# Nanobody mutations against a bacterial DUF7660 protein

A glutamate ends the target chain as modelled, offering an acidic side chain and backbone hydrogen-bonding groups beside a patch of hydrophobic helical surface. The target is a bacterial DUF7660 domain-containing protein, possibly just one domain of it, and the binder is a nanobody.

Target sequence: MQLHEQLETVVDETTFLAFVAALEKDRRASAGGRVDDFGRNEHGWENHSIEDFLEAAHAWAEDSEFGSKQGLASESPWKKFAVFLFCGKIYE

Starting nanobody: QVQLQESGGGLVQAGGSLRLSCAASGNTLYINWTGWYRQAPGKEREFVAGITRRGTEYADSVKGRFTISRDNAKNTVYLQMNSLKPEDTAVYYCAARDGAINEMYWGQGTQVTVSS

Backbone model:
Amino acid sequence: MQLHEQLETVVDETTFLAFVAALEKDRRASAGGRVDDFGRNEHGWENHSIEDFLEAAHAWAEDSEFGSKQGLASESPWKKFAVFLFCGKIYE
Amino acid sequence: QVQLQESGGGLVQAGGSLRLSCAASGNTLYINWTGWYRQAPGKEREFVAGITRRGTEYADSVKGRFTISRDNAKNTVYLQMNSLKPEDTAVYYCAARDGAINEMYWGQGTQVTVSS
């Protein structure tokens, strides 16, 4: 299952923790991977340090009002937190 | 599905200015890059400008003349085009990247014609 597909399944603590495990595996798989012409590896990680990951997730949350205008306002808190972490990977 | 709608194209004399708009709608949650490309008749589509939260980038041919900017509240990206030249004549396409699936979405394009 692709990481973004697993993100769609998050509704509770169990599915959230499963997603976090998948995100960790995804990051480990990106180590030593090929980097494209834009500095991105083949797994789509835009942020490469703990600091950049946390900053990106925080910036996404501020910029988007935690996704409230993009359909996240009515989702479970577990889904919102999973999206927050996922944006640490992809937000640039 | 993300939909991108360009507006603001038209006919302008050399040295003039236009402002293009790109409004995004649909599932925009994971959009992590927005930008502009252009395609002149008989030529390949070429990069013009791009924007993320970290900054902007421009093709060399437009640096100092074009400015890309973003209004997150309106889900809209702008391209301010100043000091236009006949060589800028093209169809301008808005593009956005969905970072979750690593794919690009494209608008239908807006014609910009710069007369001498």

Nothing here is measured in a lab: the structures are predictions, and every outcome is a computed judgment of the interface. Numbering runs sequentially along each chain, without an antibody numbering scheme.

That last glutamate is E92, and the binder's CDR2 gathers around it. CDR1 covers the target's W60, Q70, F86 and I90, while CDR3 reaches its H4. Each variant is made from the working design, the best so far, and compared with it.

## 1. Y30→S, T52→A, R54→H

With Y30→S in CDR1 and T52→A and R54→H in CDR2, the variant is predicted to bind more weakly and has no reliable docking position. The binder's Y30 originally covers the target's L7, F86, C87 and I90, a surface serine is too small to span. Its T52 and R54 both touch the target's E92, and R54 hydrogen-bonds to N47. Any of these losses could matter, and the starting design stays.

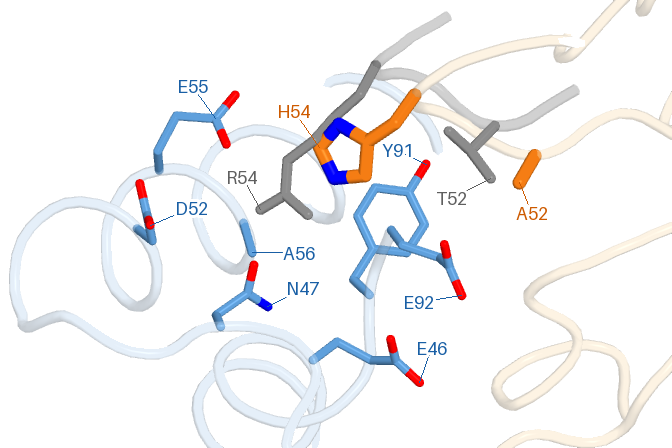
R54→H and T52→A near the target's N47, E55 and E92, with old side chains gray, new ones orange and target residues blue. Only one of the repeated predictions is pictured each time, with dashes for its possible hydrogen bonds; the text goes by what most predictions agree on, which may be fewer bonds.

## 2. A100→K

A100→K in CDR3 leaves predicted binding about the same. Alanine touches the target's F86 and makes a backbone hydrogen bond to H4. Lysine touches both and adds a salt bridge to E8, but lacks that hydrogen bond. The exchange seems to be even, so alanine stays.

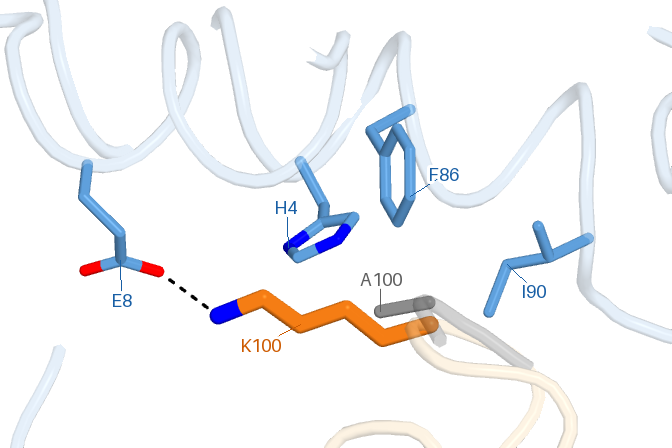
A100→K beside the target's H4, E8 and F86.

## 3. R53→I

R53→I in CDR2 is expected to make a stronger binder. Isoleucine gives up arginine's salt bridge to the target's E55 and its contact with A56, while keeping A59, Y91 and the backbone hydrogen bond with E92. The binder's G26 gains a backbone hydrogen bond to the target's Q70, and its R54 gains one to the backbone of D52. A compact side chain may seat the loop better than a long, flexible one. This becomes the working design.

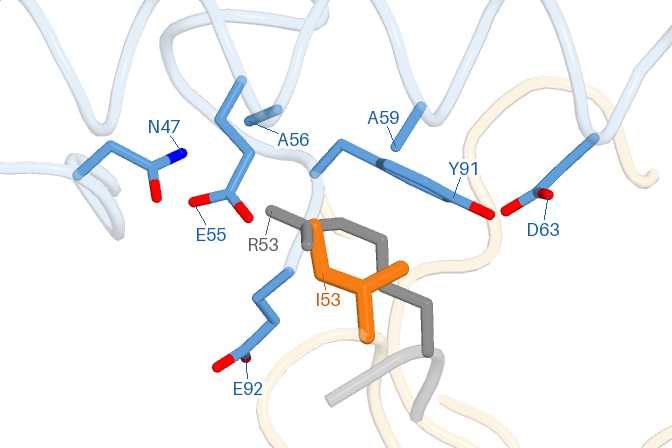
R53→I among the target's E55, A59, Y91 and E92.

## 4. T28→S, T52→Q, I53→L

Combining T28→S in CDR1 with T52→Q and I53→L in CDR2 gives a poorer predicted binder. Threonine 28 hydrogen-bonds to the target's Q70 through both backbone and side chain, whereas serine only grazes it. The binder's G26 also loses Q70, and its Y30 loses V83. The new glutamine and leucine keep their predecessors' contacts, which points to a loosened CDR1, although no mutation is tested alone. None is kept.

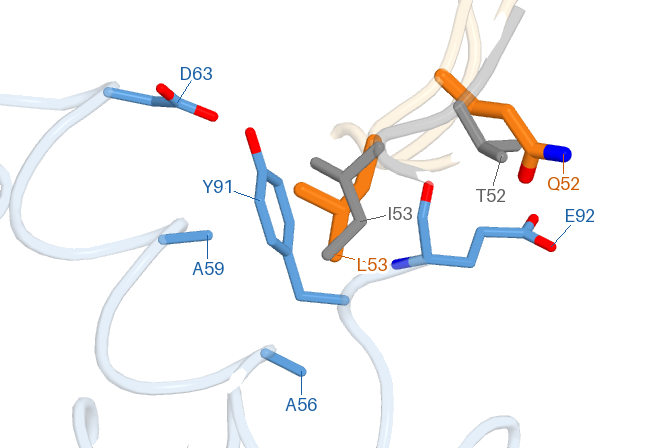
I53→L and T52→Q near the target's A56, A59, Y91 and E92.

## 5. N32→T

The CDR1 mutation N32→T is predicted to bind more weakly. Asparagine hydrogen-bonds to the backbone of the target's I90 and touches Y91 and E92, while the shorter threonine simply rests against I90 and Y91. The binder picks up contacts elsewhere but loses backbone hydrogen bonds to the target's K69 and Q70. The lost polar contacts plausibly outweigh the gains, and the working design is unchanged.

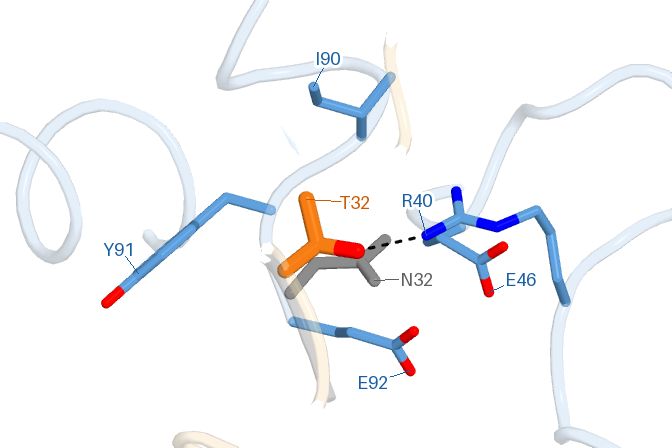
N32→T beside the target's I90, Y91 and E92.

## 6. T28→I, N32→T, N102→R

A variant carrying T28→I and N32→T in CDR1 and N102→R in CDR3 is predicted to bind more tightly. Isoleucine keeps the backbone hydrogen bond to the target's Q70 and replaces the side-chain bond with close contact. Threonine again rests against I90 and Y91. At binder position 102, where asparagine has no lasting contact, arginine reaches the target's G44 and hydrogen-bonds to the backbone of E42.

Because N32→T alone is unfavorable, the gain probably comes from one or both of the others, or from the combination. All three enter the working design.

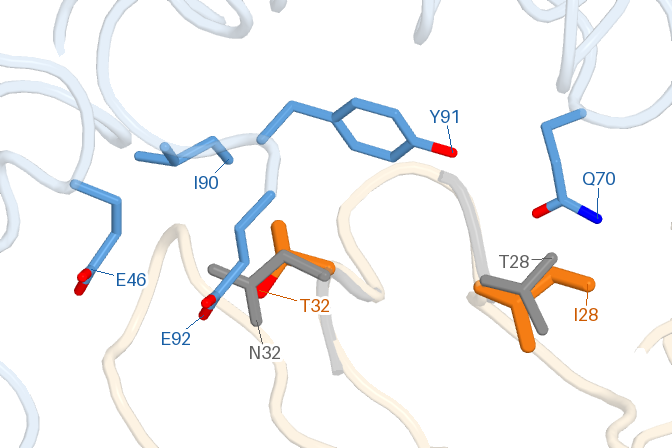
N32→T and T28→I with the target's Q70, I90, Y91 and E92.

## 7. I53→D

After I53→D, the nanobody is expected to be a much weaker binder, and its placement becomes uncertain. Isoleucine lies against the target's E55, A56, A59, Y91 and E92. Aspartate would remove nonpolar contact and put a negative charge between glutamates, so repulsion is a likely cause. Isoleucine stays.

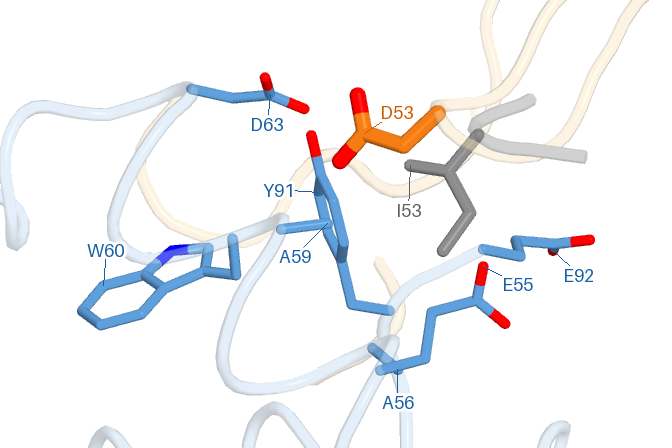
I53→D, laid onto the earlier design's pose, near the target's E55, A59, Y91 and E92.

## 8. A100→K

In the current working design, A100→K again makes no clear difference to predicted binding. Lysine forms the salt bridge to the target's E8, but the backbone hydrogen bond to H4 disappears, as does the contact between the binder's I101 and H4. Alanine is retained.

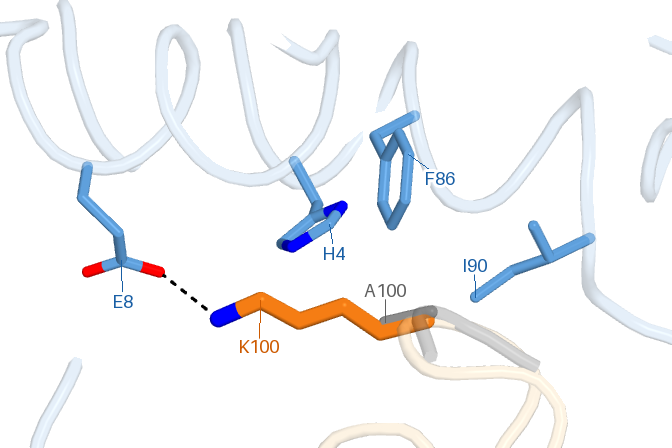
A100→K near the target's H4, E8 and F86.

## 9. T32→H

T32→H yields a far poorer predicted binder, with no dependable pose. Threonine sits closely against the target's I90 and Y91. Asparagine also docks here, so the rigid imidazole ring may simply be too bulky. The mutation is dropped.

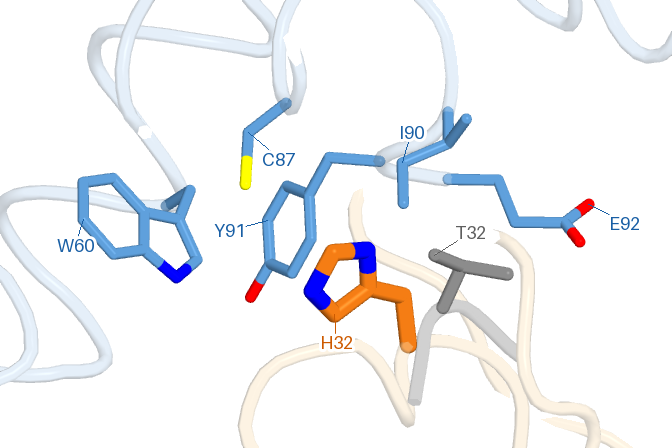
T32→H next to the target's I90, Y91 and E92.

## 10. W33→R

With W33→R in CDR1, predicted binding is essentially unchanged. Tryptophan touches the target's R40 and E92, while arginine leaves R40 and forms a salt bridge with E92. Meanwhile the binder's R97 loses the target's D36 and R40, and its M104 loses F38. These losses may cancel the new charge pair, and tryptophan stays.

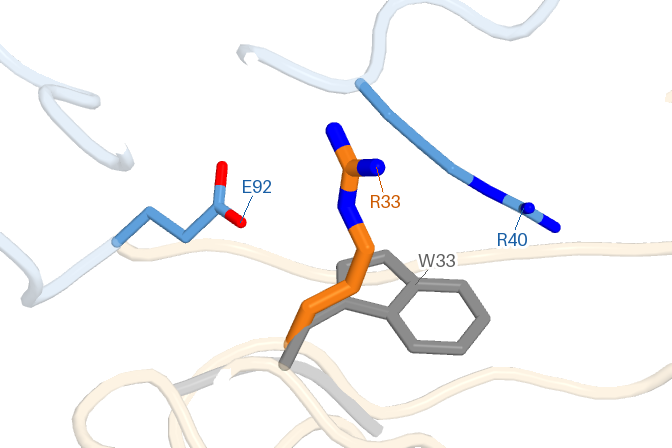
W33→R with the target's R40 and E92.

## 11. I28→K

I28→K is predicted to bind far more weakly, and the complex no longer settles into a trustworthy arrangement. Isoleucine lies against the target's Q70 and holds it with a backbone hydrogen bond. Lysine could in principle make that bond too, so the contacts do not explain the size of the drop. The branching shared by threonine and isoleucine may help shape CDR1. Isoleucine remains.

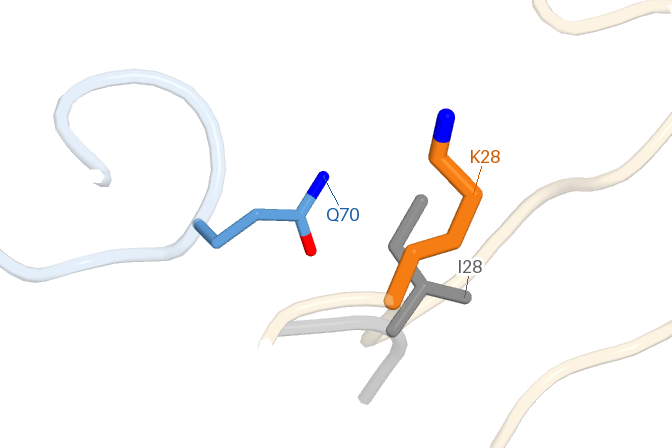
I28→K beside the target's Q70.

## 12. I53→H

I53→H is expected to make a much stronger binder. Histidine keeps contact with the target's E55, A59, Y91 and E92, along with the backbone pairing to E92. It adds hydrogen bonds to E55 and to the E92 backbone. Nearby, the binder's T32 and T52 also gain hydrogen bonds to E92, although its R54 loses a salt bridge to D52.

The ring seems to combine compact packing like isoleucine's with hydrogen bonding suited to acidic neighbors. This is the new working design.

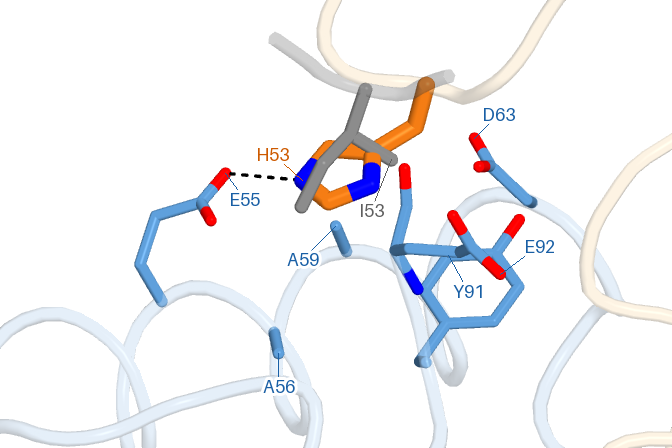
I53→H among the target's E55, A59, Y91 and E92.

## 13. R97→I, A100→V, I101→D

The CDR3 mutations R97→I, A100→V and I101→D together give a poorer predicted binder. Arginine 97, though close to the target's positive R40, forms salt bridges with E46 and E92, and isoleucine makes no persistent contact. Valine touches H4 and F86 but lacks alanine's backbone hydrogen bond, and aspartate loses I101's contact with the target's H4. The salt bridges are a plausible loss, but the effects cannot be separated. The variant is set aside.

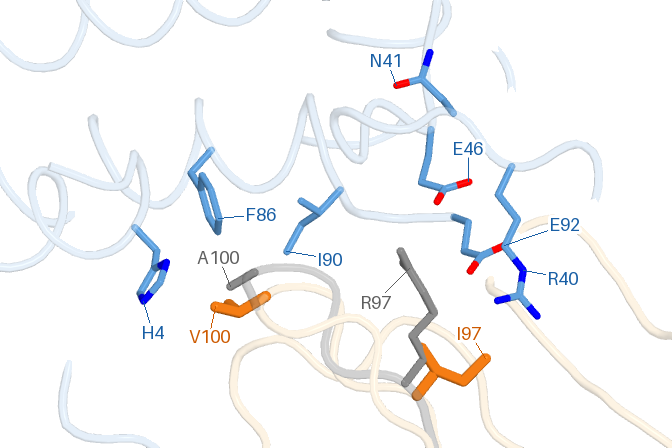
R97→I and A100→V with the target's H4, R40, E46, F86 and E92.

## 14. L29→E

With L29→E in CDR1, the design is predicted to bind much more weakly and finds no convincing pose. Leucine nestles against the target's W60 and Q70, with a backbone hydrogen bond to W60. Burying a carboxylate against that aromatic surface is probably costly. Leucine stays.

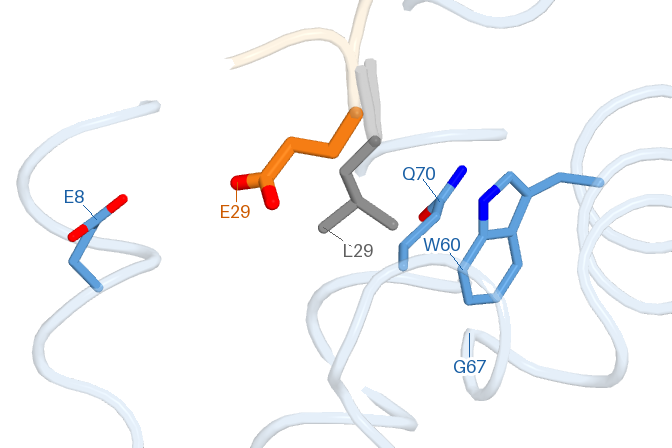
L29→E near the target's W60 and Q70.

## 15. R54→I, G99→N, R102→Y

R54→I in CDR2, together with G99→N and R102→Y in CDR3, makes a far poorer predicted binder whose docking is unresolved. The binder's R54 hydrogen-bonds to the target's N47 and the D52 backbone and forms a salt bridge with E55, none of which an isoleucine side chain can do. Tyrosine may not reproduce R102's bond to the target's E42, and asparagine adds bulk where glycine just brushes I90. The blame cannot be assigned, and none is carried forward.

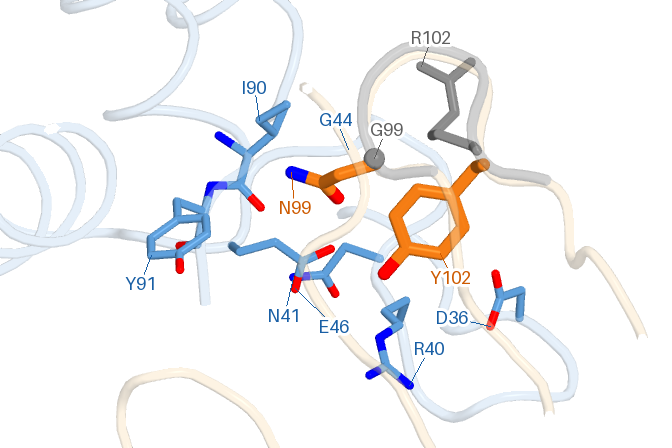
R102→Y and G99→N, laid onto the earlier design's pose, near the target's R40, G44 and I90.

## 16. N27→Q, L29→T, G99→A

The variant with N27→Q and L29→T in CDR1 and G99→A in CDR3 is expected to be a much weaker binder, with no well-defined pose. The binder's N27 and G99 only skim the target's Q70 and I90, respectively, so the clearest loss is leucine's fit against W60. Glycine may still matter for loop shape, since both variants that replace it fare badly. The working design stands.

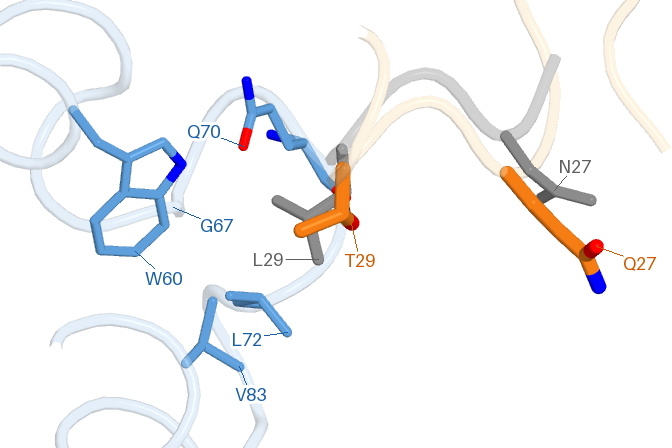
L29→T and N27→Q near the target's W60, Q70 and L72.

## 17. T32→N

Reverting with T32→N gives a comparable predicted binder. Both side chains touch the target's Y91 and hydrogen-bond to E92, and asparagine swaps contact with I90 for a bond to its backbone. Threonine's new bond to E92 may explain why its earlier disadvantage has gone. Threonine stays.

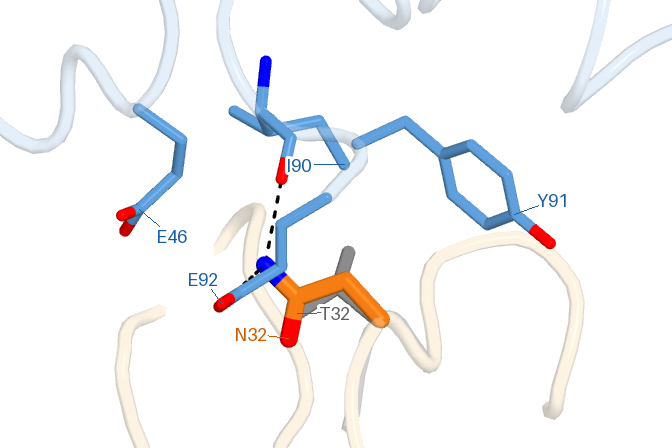
T32→N beside the target's I90, Y91 and E92.

## 18. I101→V

Predicted binding holds steady with I101→V in CDR3. Both residues touch the target's H4, so isoleucine's extra carbon appears to add little. The working design keeps isoleucine.

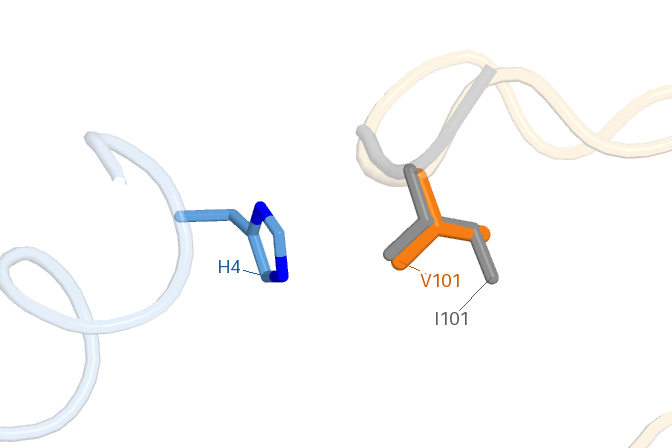
I101→V against the target's H4.

## The best design

The best design comes from variant 12 and carries T28→I, N32→T, R53→H and N102→R. It is predicted to bind far more tightly than the start, with a confidently modelled interface.

Final nanobody: QVQLQESGGGLVQAGGSLRLSCAASGNILYITWTGWYRQAPGKEREFVAGITHRGTEYADSVKGRFTISRDNAKNTVYLQMNSLKPEDTAVYYCAARDGAIREMYWGQGTQVTVSS

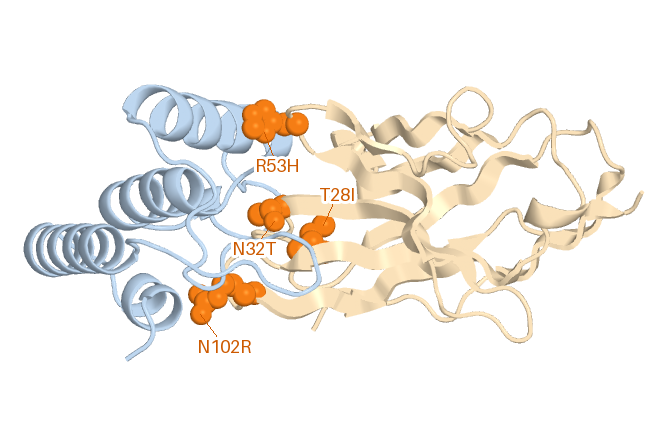
The whole final complex, with the target pale blue, the binder pale orange and side chains that differ from the start as orange spheres.

## What this target wants

The predictions favor a hydrogen-bond network around the target's E55 and E92. Histidine at binder position 53 is the clearest gain, ahead of isoleucine and then arginine. It is supported by T52 and a small polar residue, threonine or asparagine, at 32.

In CDR1, they favor leucine at 29 against the target's W60 and a branched residue at 28 beside Q70. The binder's Y30 covers the hydrophobic patch around the target's F86, and its R54, R97 and R102 engage acidic and backbone groups. These residues and G99 seem worth keeping, though they are only changed in groups.

Binder positions 33, 100 and 101 tolerate the single mutations tried, but new salt bridges from 33 or 100 bring no predicted gain. The predictions argue most strongly against acidic side chains at 29 or 53, lysine at 28 and histidine at 32.